A minibinder for a Geodermatophilaceae thioredoxin

Our target is a protein from Geodermatophilaceae, described as a thiol-disulfide isomerase or thioredoxin. The site spans several strands, a helix and neighbouring loops, and mixes hydrophobic side chains with charged ones and accessible backbone.

Here is the target: MNLWATWCGPCREEMPLLQDAYVQYGEQVRFLGVDTQDDPEAAGSFLADLDIGYPHVVDPSGQLLRELGVRGLPVTLVLDQTGRVKARSIGQLTADELQQLLGSVLP

And here is the starting binder, 89 residues long: MSPEDLKRSAASFSPEERRAFVRSAIEMARAPDALEDPESRVAHRLTIELGKALFEPLLESLPEEDRALAREFMEAYLERLRRRAERRQ

Modelled complex:
């Protein structure tokens, strides 16, 4: 689960890395993006321009981000099959950090 | 996240994605441990509410007179699972 917005520079910079991971692991790990505090139409255009293939939900009010108690973007949460958060990252991911996050739920 | 936001988002899911996420919602509804951690509770609730929104188009294939009953049944089932998880705290 990745929370992002089009106005968030680090969010935009990391998204190709998430798409590459989706192409590689998308059969084993379910990917979900959350467009947060953003215009849903601007988000849709951005995702289309980058050819992002994993599904997204919109949270224009930012309610989900406030409920998580996190004050910055991007946020990446990795859940196990029971819905428990196994790993999280706040801030722009590197390839190594993303691999470590995914390793928490991959065999 | 509003019901309208979930409904709008659910419309963009493919049939395969919809089925996969509904399955995830059912599995998470059976797993009480996810309710003890604040971040897990938020993520778990989102998955359940998204699963309900993704299930709604399947109800639209039913005759109109059956849709209200089917929604009541789904809501009662998911609420029962949620309450069962809470009793394990």
């Amino acid at each position: 689960m990745n929370l992002w917005a089009t106005w968030c520079g680090p969010c935009r910079e990391e998204m190709p890395l998430l798409q590459d991971a989706y192409v590689q692991y998308g059969e084993q790990v379910r990917f979900l993006g959350v467009d947060t505090q953003d215009d849903p139409e601007a988000a849709g255009s951005f995702l289309a321009d980058l050819d992002i293939g994993y599904p997204h939900v919109v949270d224009p009010s930012g309610q989900l981000l406030r409920e998580l108690g996190v004050r910055g973007l991007p946020v990446t949460l990795v859940l196990d099959q029971t819905g428990r958060v196994k790993a999280r990252s706040i801030g722009q991911l590197t390839a190594d950090e993303l691999q470590q996050l995914l390793g928490s739920v991959l065999p | 996240m509003s019901p309208e936001d979930l409904k709008r988002s659910a419309a963009s899911f493919s049939p395969e994605e919809r089925r996969a996420f509904v399955r995830s919602a059912i599995e998470m509804a059976r797993a009480p441990d996810a309710l003890e951690d604040p971040e897990s509770r938020v993520a778990h609730r989102l998955t359940i509410e998204l699963g309900k929104a993704l299930f709604e188009p399947l109800l639209e294939s039913l005759p109109e007179e059956d849709r209200a009953l089917a929604r009541e049944f789904m809501e009662a089932y998911l609420e029962r699972l949620r309450r069962r998880a809470e009793r394990r705290q």

The binder's N-terminal end lies against target V57 through Q63. Its second helix covers target R30, L32 and P55, while its third meets E67, L68, L79 and R84 through R88. Each trial mutates the best design so far, which we call the template. All structures and binding changes here are computed, and none has been checked by measurement.

1. We begin with L35->P, at a binder loop leucine that has no lasting contact with the target. Predicted binding is essentially unchanged, and we keep the template. Proline only grazes target T82, G83 and R84, probably too lightly to matter.

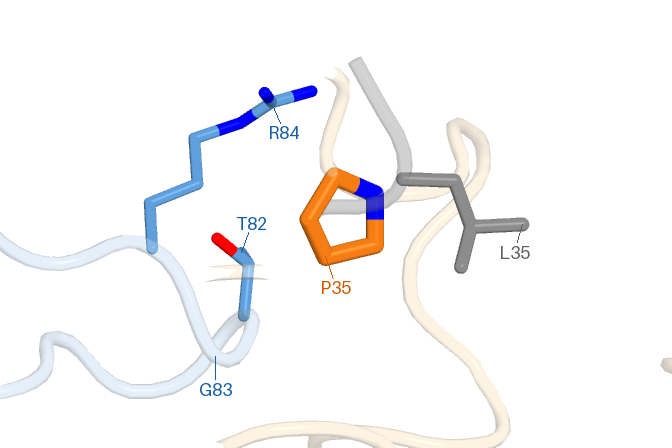
L35->P near target T82, G83 and R84, with the old side chain in gray, the new one in orange and target residues in blue. In every panel, a dashed line is a polar contact in that particular model; some don't hold up in repeat predictions, and the text doesn't count them.

2. Next come E39->Q and H44->Q in helix 3. The glutamate rests on target L68 and forms a salt bridge with R88, while the histidine just brushes T82. Predicted binding is improved, and both mutations enter the template. Q39 hydrogen-bonds to target R88 and the L68 backbone; Q44 bonds to the T82 backbone and lies against G83. Amides pairing with backbone may explain the gain, though we cannot credit either mutation alone.

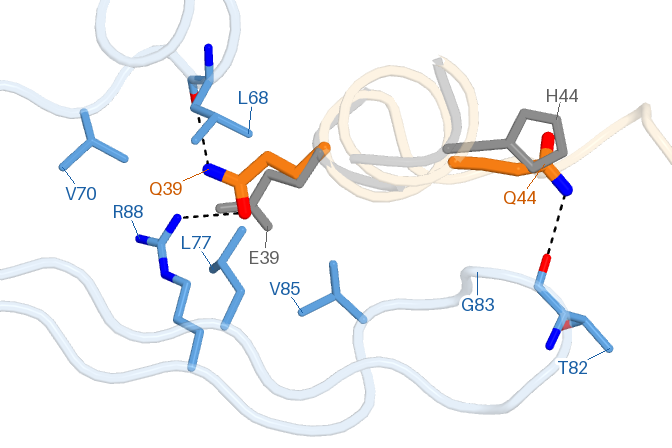
E39->Q and H44->Q with target L68, T82, G83 and R88.

3. D5->T replaces a helix 1 aspartate that touches target P60 and sits near the like-charged D59. The variant is a poorer predicted binder, so D5 stays. Threonine leans on target V58 instead. Leaving P60 may cost more than relieving the repulsion returns.

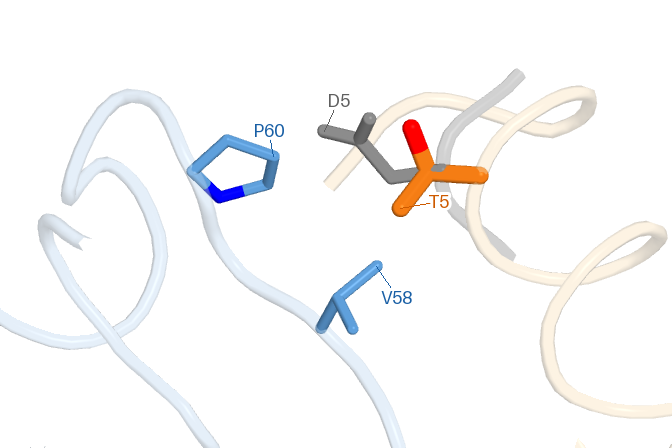
D5->T beside target V58 and P60.

4. Now take A31->P with A43->K. Binder A31, in a loop, touches target T82, and A43, in helix 3, sits against L79. The predicted loss is large, and the template stands. No reliable bound arrangement emerges. Lysine may be too long and charged for that hydrophobic spot, or proline may distort the loop.

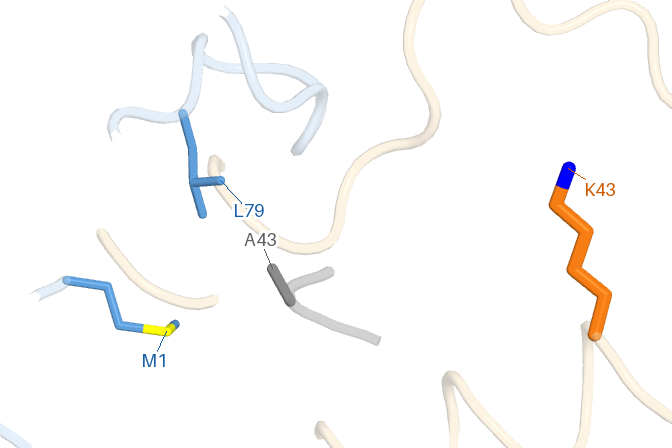
A43->K, overlaid on the template's pose, with target M1 and L79.

5. A20->E changes a helix 2 alanine lying against target R30, and P57->R changes a helix 3 proline with no regular target partner. Predicted binding stays about level, so neither is kept. E20 forms a salt bridge with target R30, while R57 still finds no partner. An exposed ion pair may barely repay the cost of shedding water.

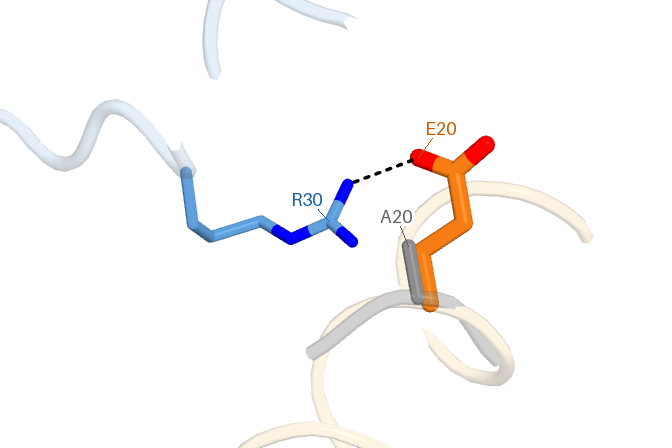
A20->E next to target R30.

6. This trial combines S2->N and A43->D. The serine skims target Q63, and the alanine rests on L79. Predicted binding is sharply reduced, and we discard the pair. The binder cannot be placed with confidence. A carboxylate against leucine is a plausible cause, although S2->N could contribute.

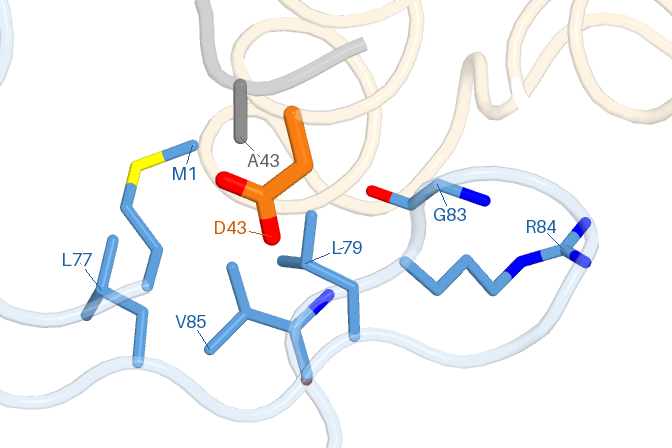
A43->D, overlaid on the template's pose, among target M1, L77, L79 and V85.

7. Consider D5->E with S40->P. The aspartate touches target P60 near D59; the serine, in helix 3, meets R84 and hydrogen-bonds to the V85 backbone. We get a far poorer predicted binder and keep the template. The bound position is now uncertain. Proline has no hydroxyl for that bond and can strain a helix, making it the likelier culprit, but the mutations are not separated.

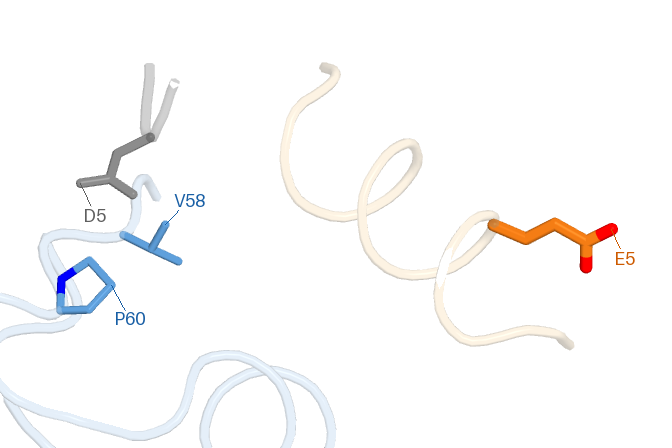
D5->E, overlaid on the template's pose, with target V58 and P60.

8. E27->L and A31->I alter binder residues that contact target Q81 and T82, respectively. The result is a large predicted loss, and neither is retained. The binder shifts, the new side chains hardly reach those partners, and binder Q44 loses its bond to the T82 backbone. Perhaps the pair fits poorly around this target loop.

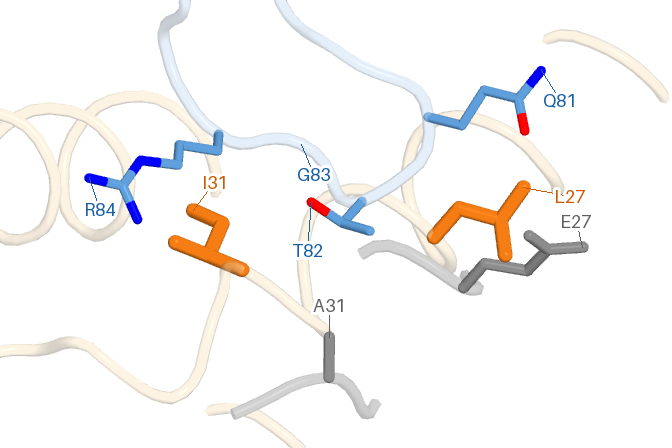
A31->I and E27->L by target Q81 through R84, with the old binder overlaid on the new pose.

9. A31->V changes only the loop alanine that touches target T82. This brings a predicted gain, and V31 joins the template. Valine holds the same contact, while binder M1 picks up target L64 and binder F21 picks up R30 and P55. A modest increase in bulk may seat the binder better. Isoleucine may have been too large, or E27->L may have caused that earlier loss.

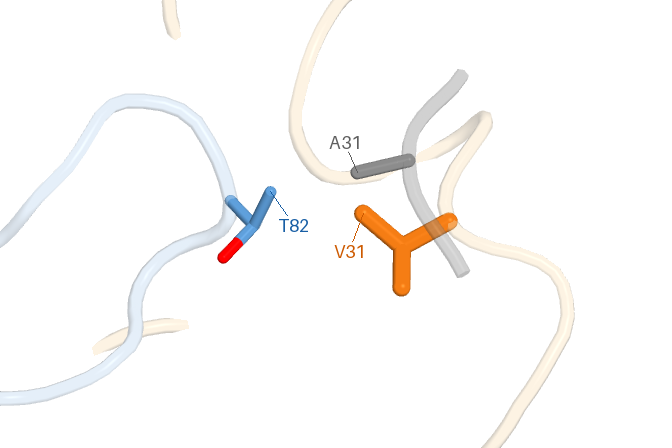
A31->V against target T82.

10. We turn to M1->E and D37->I. Binder M1 nestles against target V57, D59 and L64, with a backbone hydrogen bond to Q63; D37, in a loop, only grazes V85 and R88. Predicted binding is greatly reduced, so the template stays. With no dependable complex to inspect, we can only suspect that glutamate suits neither the hydrophobic patch nor the acidic D59.

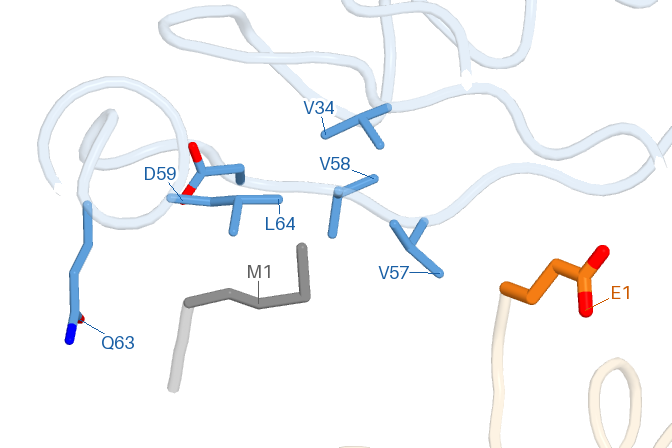
Binder M1->E, overlaid on the template's pose, near target V57, D59, Q63 and L64.

11. M1->W and A43->F replace that same methionine and the alanine facing target L79. This is a much poorer predicted binder, and we set it aside. Tryptophan keeps target Q63 and L64 but gives up V57 and D59. Phenylalanine reaches the target's own M1, along with L79 and G83, while binder Q44 loses its T82 bond. Either ring may be too bulky for a close fit.

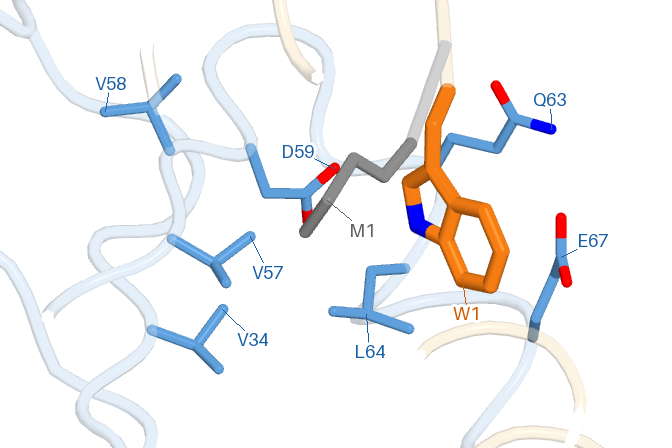
Binder M1->W with target V57, D59, Q63 and L64.

12. A43->L and Q44->L change neighbours in helix 3: the alanine on target L79, and the glutamine that engages T82 and G83. Predicted binding is strongly reduced, leaving the template as it is. L43 adds contacts with target M1 and L68, but L44 has no steady partner, and binder M1 loses D59 and Q63. Crowding at 43, the missing amide at 44, or both could be responsible.

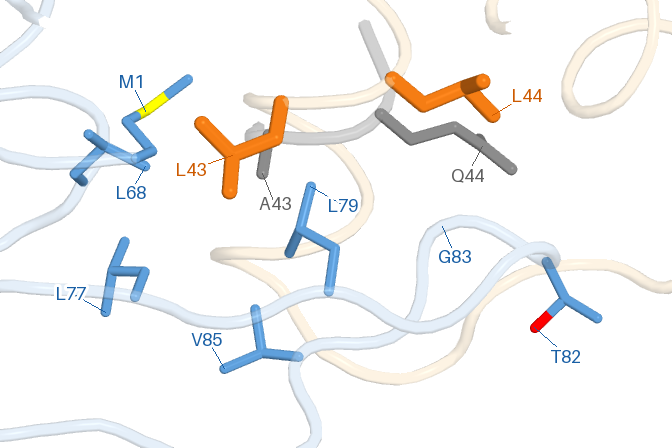
A43->L and Q44->L with target M1, L68, L79, T82 and G83.

13. M28->V shortens a helix 2 residue spanning target Q81, T82 and G83, and Q39->E reverts the glutamine bonded to L68 and R88. Predicted binding is roughly unchanged, and we carry neither forward. V28 reaches only T82, E39 restores the R88 salt bridge, and the binder's loop rearranges its contacts with target R84. These effects may cancel, or each may be small.

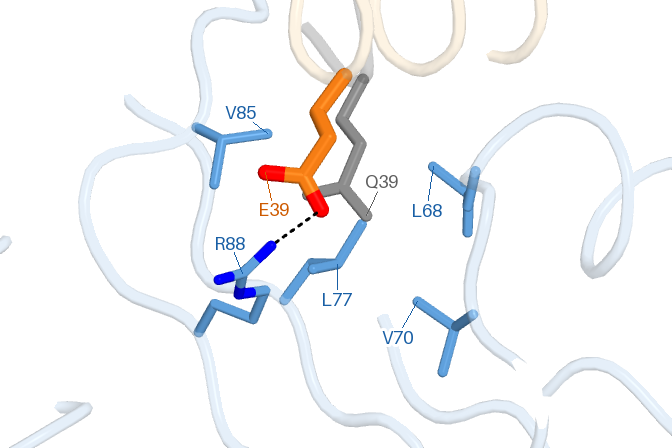
Q39->E near target L68 and R88.

14. F21->Y adds a hydroxyl to the helix 2 ring lying on target R30, L32 and P55. There is a predicted loss, so phenylalanine remains. Of those partners, tyrosine retains only L32, and binder L50 loses its own contact with L32. The hydroxyl probably displaces the ring from a largely nonpolar seat.

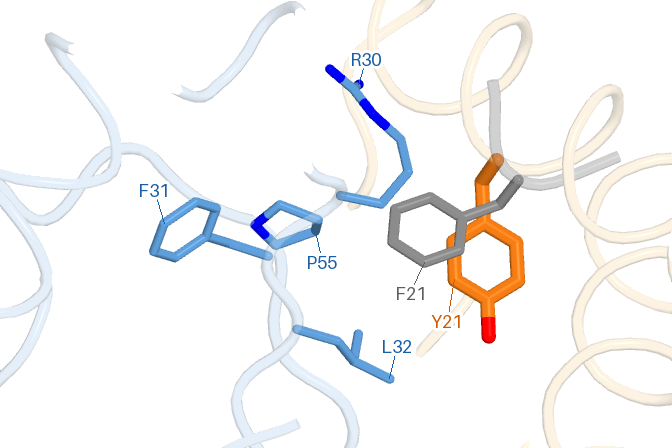
F21->Y among target R30, F31, L32 and P55.

15. In helix 3 we have V42->I and T47->M. The valine contacts target E67 and L68, and the threonine scarcely reaches L79. The variant is a better predicted binder and becomes the template. I42 keeps the same partners, M47 reaches target M1, and binder L6 now meets V57. Fuller hydrophobic packing is a reasonable explanation, with the share of each mutation unknown.

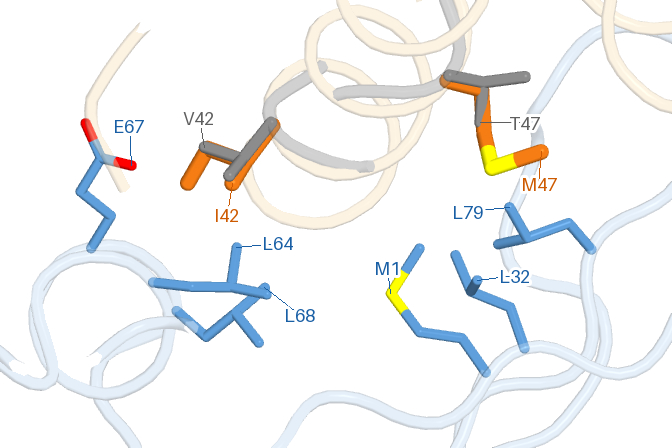
V42->I and T47->M with target M1, E67, L68 and L79.

16. M1->R replaces the binder methionine that sits on target V57, D59 and L64 and now makes backbone hydrogen bonds to D59 and Q63. A large predicted loss follows, and methionine stays. Arginine touches target Q63 and forms a salt bridge with E67, but leaves the hydrophobic patch. The ion pair apparently cannot make up for the lost packing and backbone bonds.

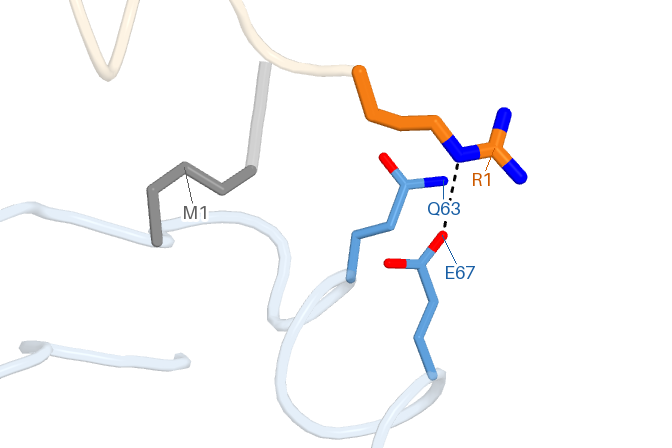
Binder M1->R by target Q63 and E67, with the old binder overlaid on the new pose.

17. V31->S exchanges the loop valine on target T82 for a small polar residue. Predicted binding is reduced, and we keep valine. Serine still touches T82 and binder E27 gains target Q81, but binder M28 loses Q81 and L35 loses G83. Valine's moderate bulk may help hold these neighbours in place.

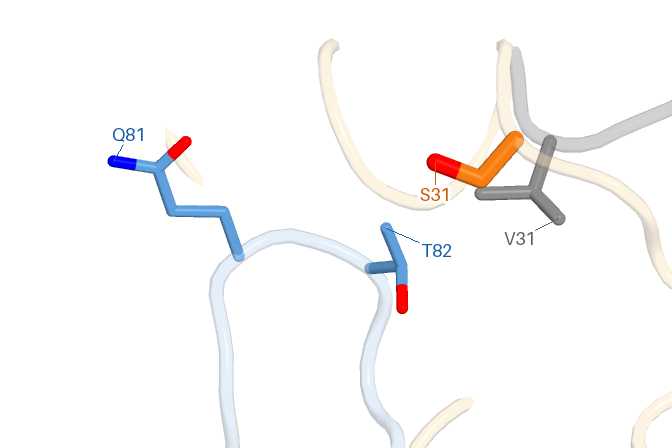
V31->S beside target Q81 and T82.

18. M47->I puts a branched side chain where binder methionine meets target M1. Predicted binding is about the same, so the template keeps M47. Isoleucine only brushes target L32 and L79. This suggests that the contact with target M1 is dispensable, although it does not prove that V42->I supplied the earlier gain.

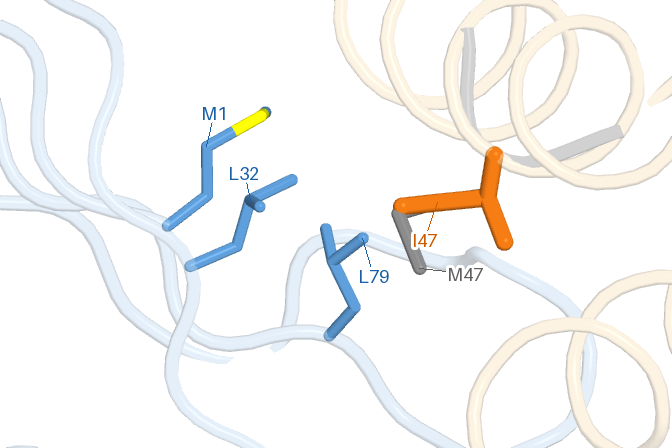
M47->I with target M1, L32 and L79.

The best design overall is the template from trial 15: MSPEDLKRSAASFSPEERRAFVRSAIEMARVPDALEDPQSRIAQRLMIELGKALFEPLLESLPEEDRALAREFMEAYLERLRRRAERRQ

It carries A31->V, E39->Q, V42->I, H44->Q and T47->M. It is a far better predicted binder than the start, and its interface is modelled with confidence.

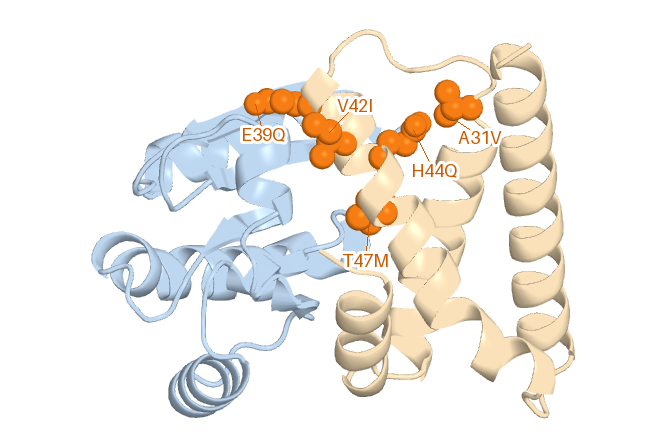
The final complex, with the target in pale blue, the binder in pale orange and side chains that differ from the start as orange spheres.

So what does this target want? The predictions favor nonpolar side chains of a fitting size: methionine at binder position 1 on target V57 and L64, phenylalanine at 21 on L32 and P55, and valine at 31 on T82. Single mutations support each of these. Isoleucine at 42 and methionine at 47 are favored together, though 47 accepts isoleucine too.

They also favor neutral polar side chains that reach target backbone: serine at binder position 40 and glutamine at 44 and 39, although glutamate at 39 may serve about as well. Aspartate at 5 is preferred to threonine despite the nearby like charge. Position 43, facing target L79, seems best left as alanine, since every larger or charged replacement comes with a large predicted loss, though always alongside another mutation.

The things to avoid, by these predictions, are a charged side chain at binder position 1, a hydroxyl at 21 or 31, and probably proline at 40. A new salt bridge does not by itself promise a predicted gain here, least of all when it replaces close hydrophobic packing.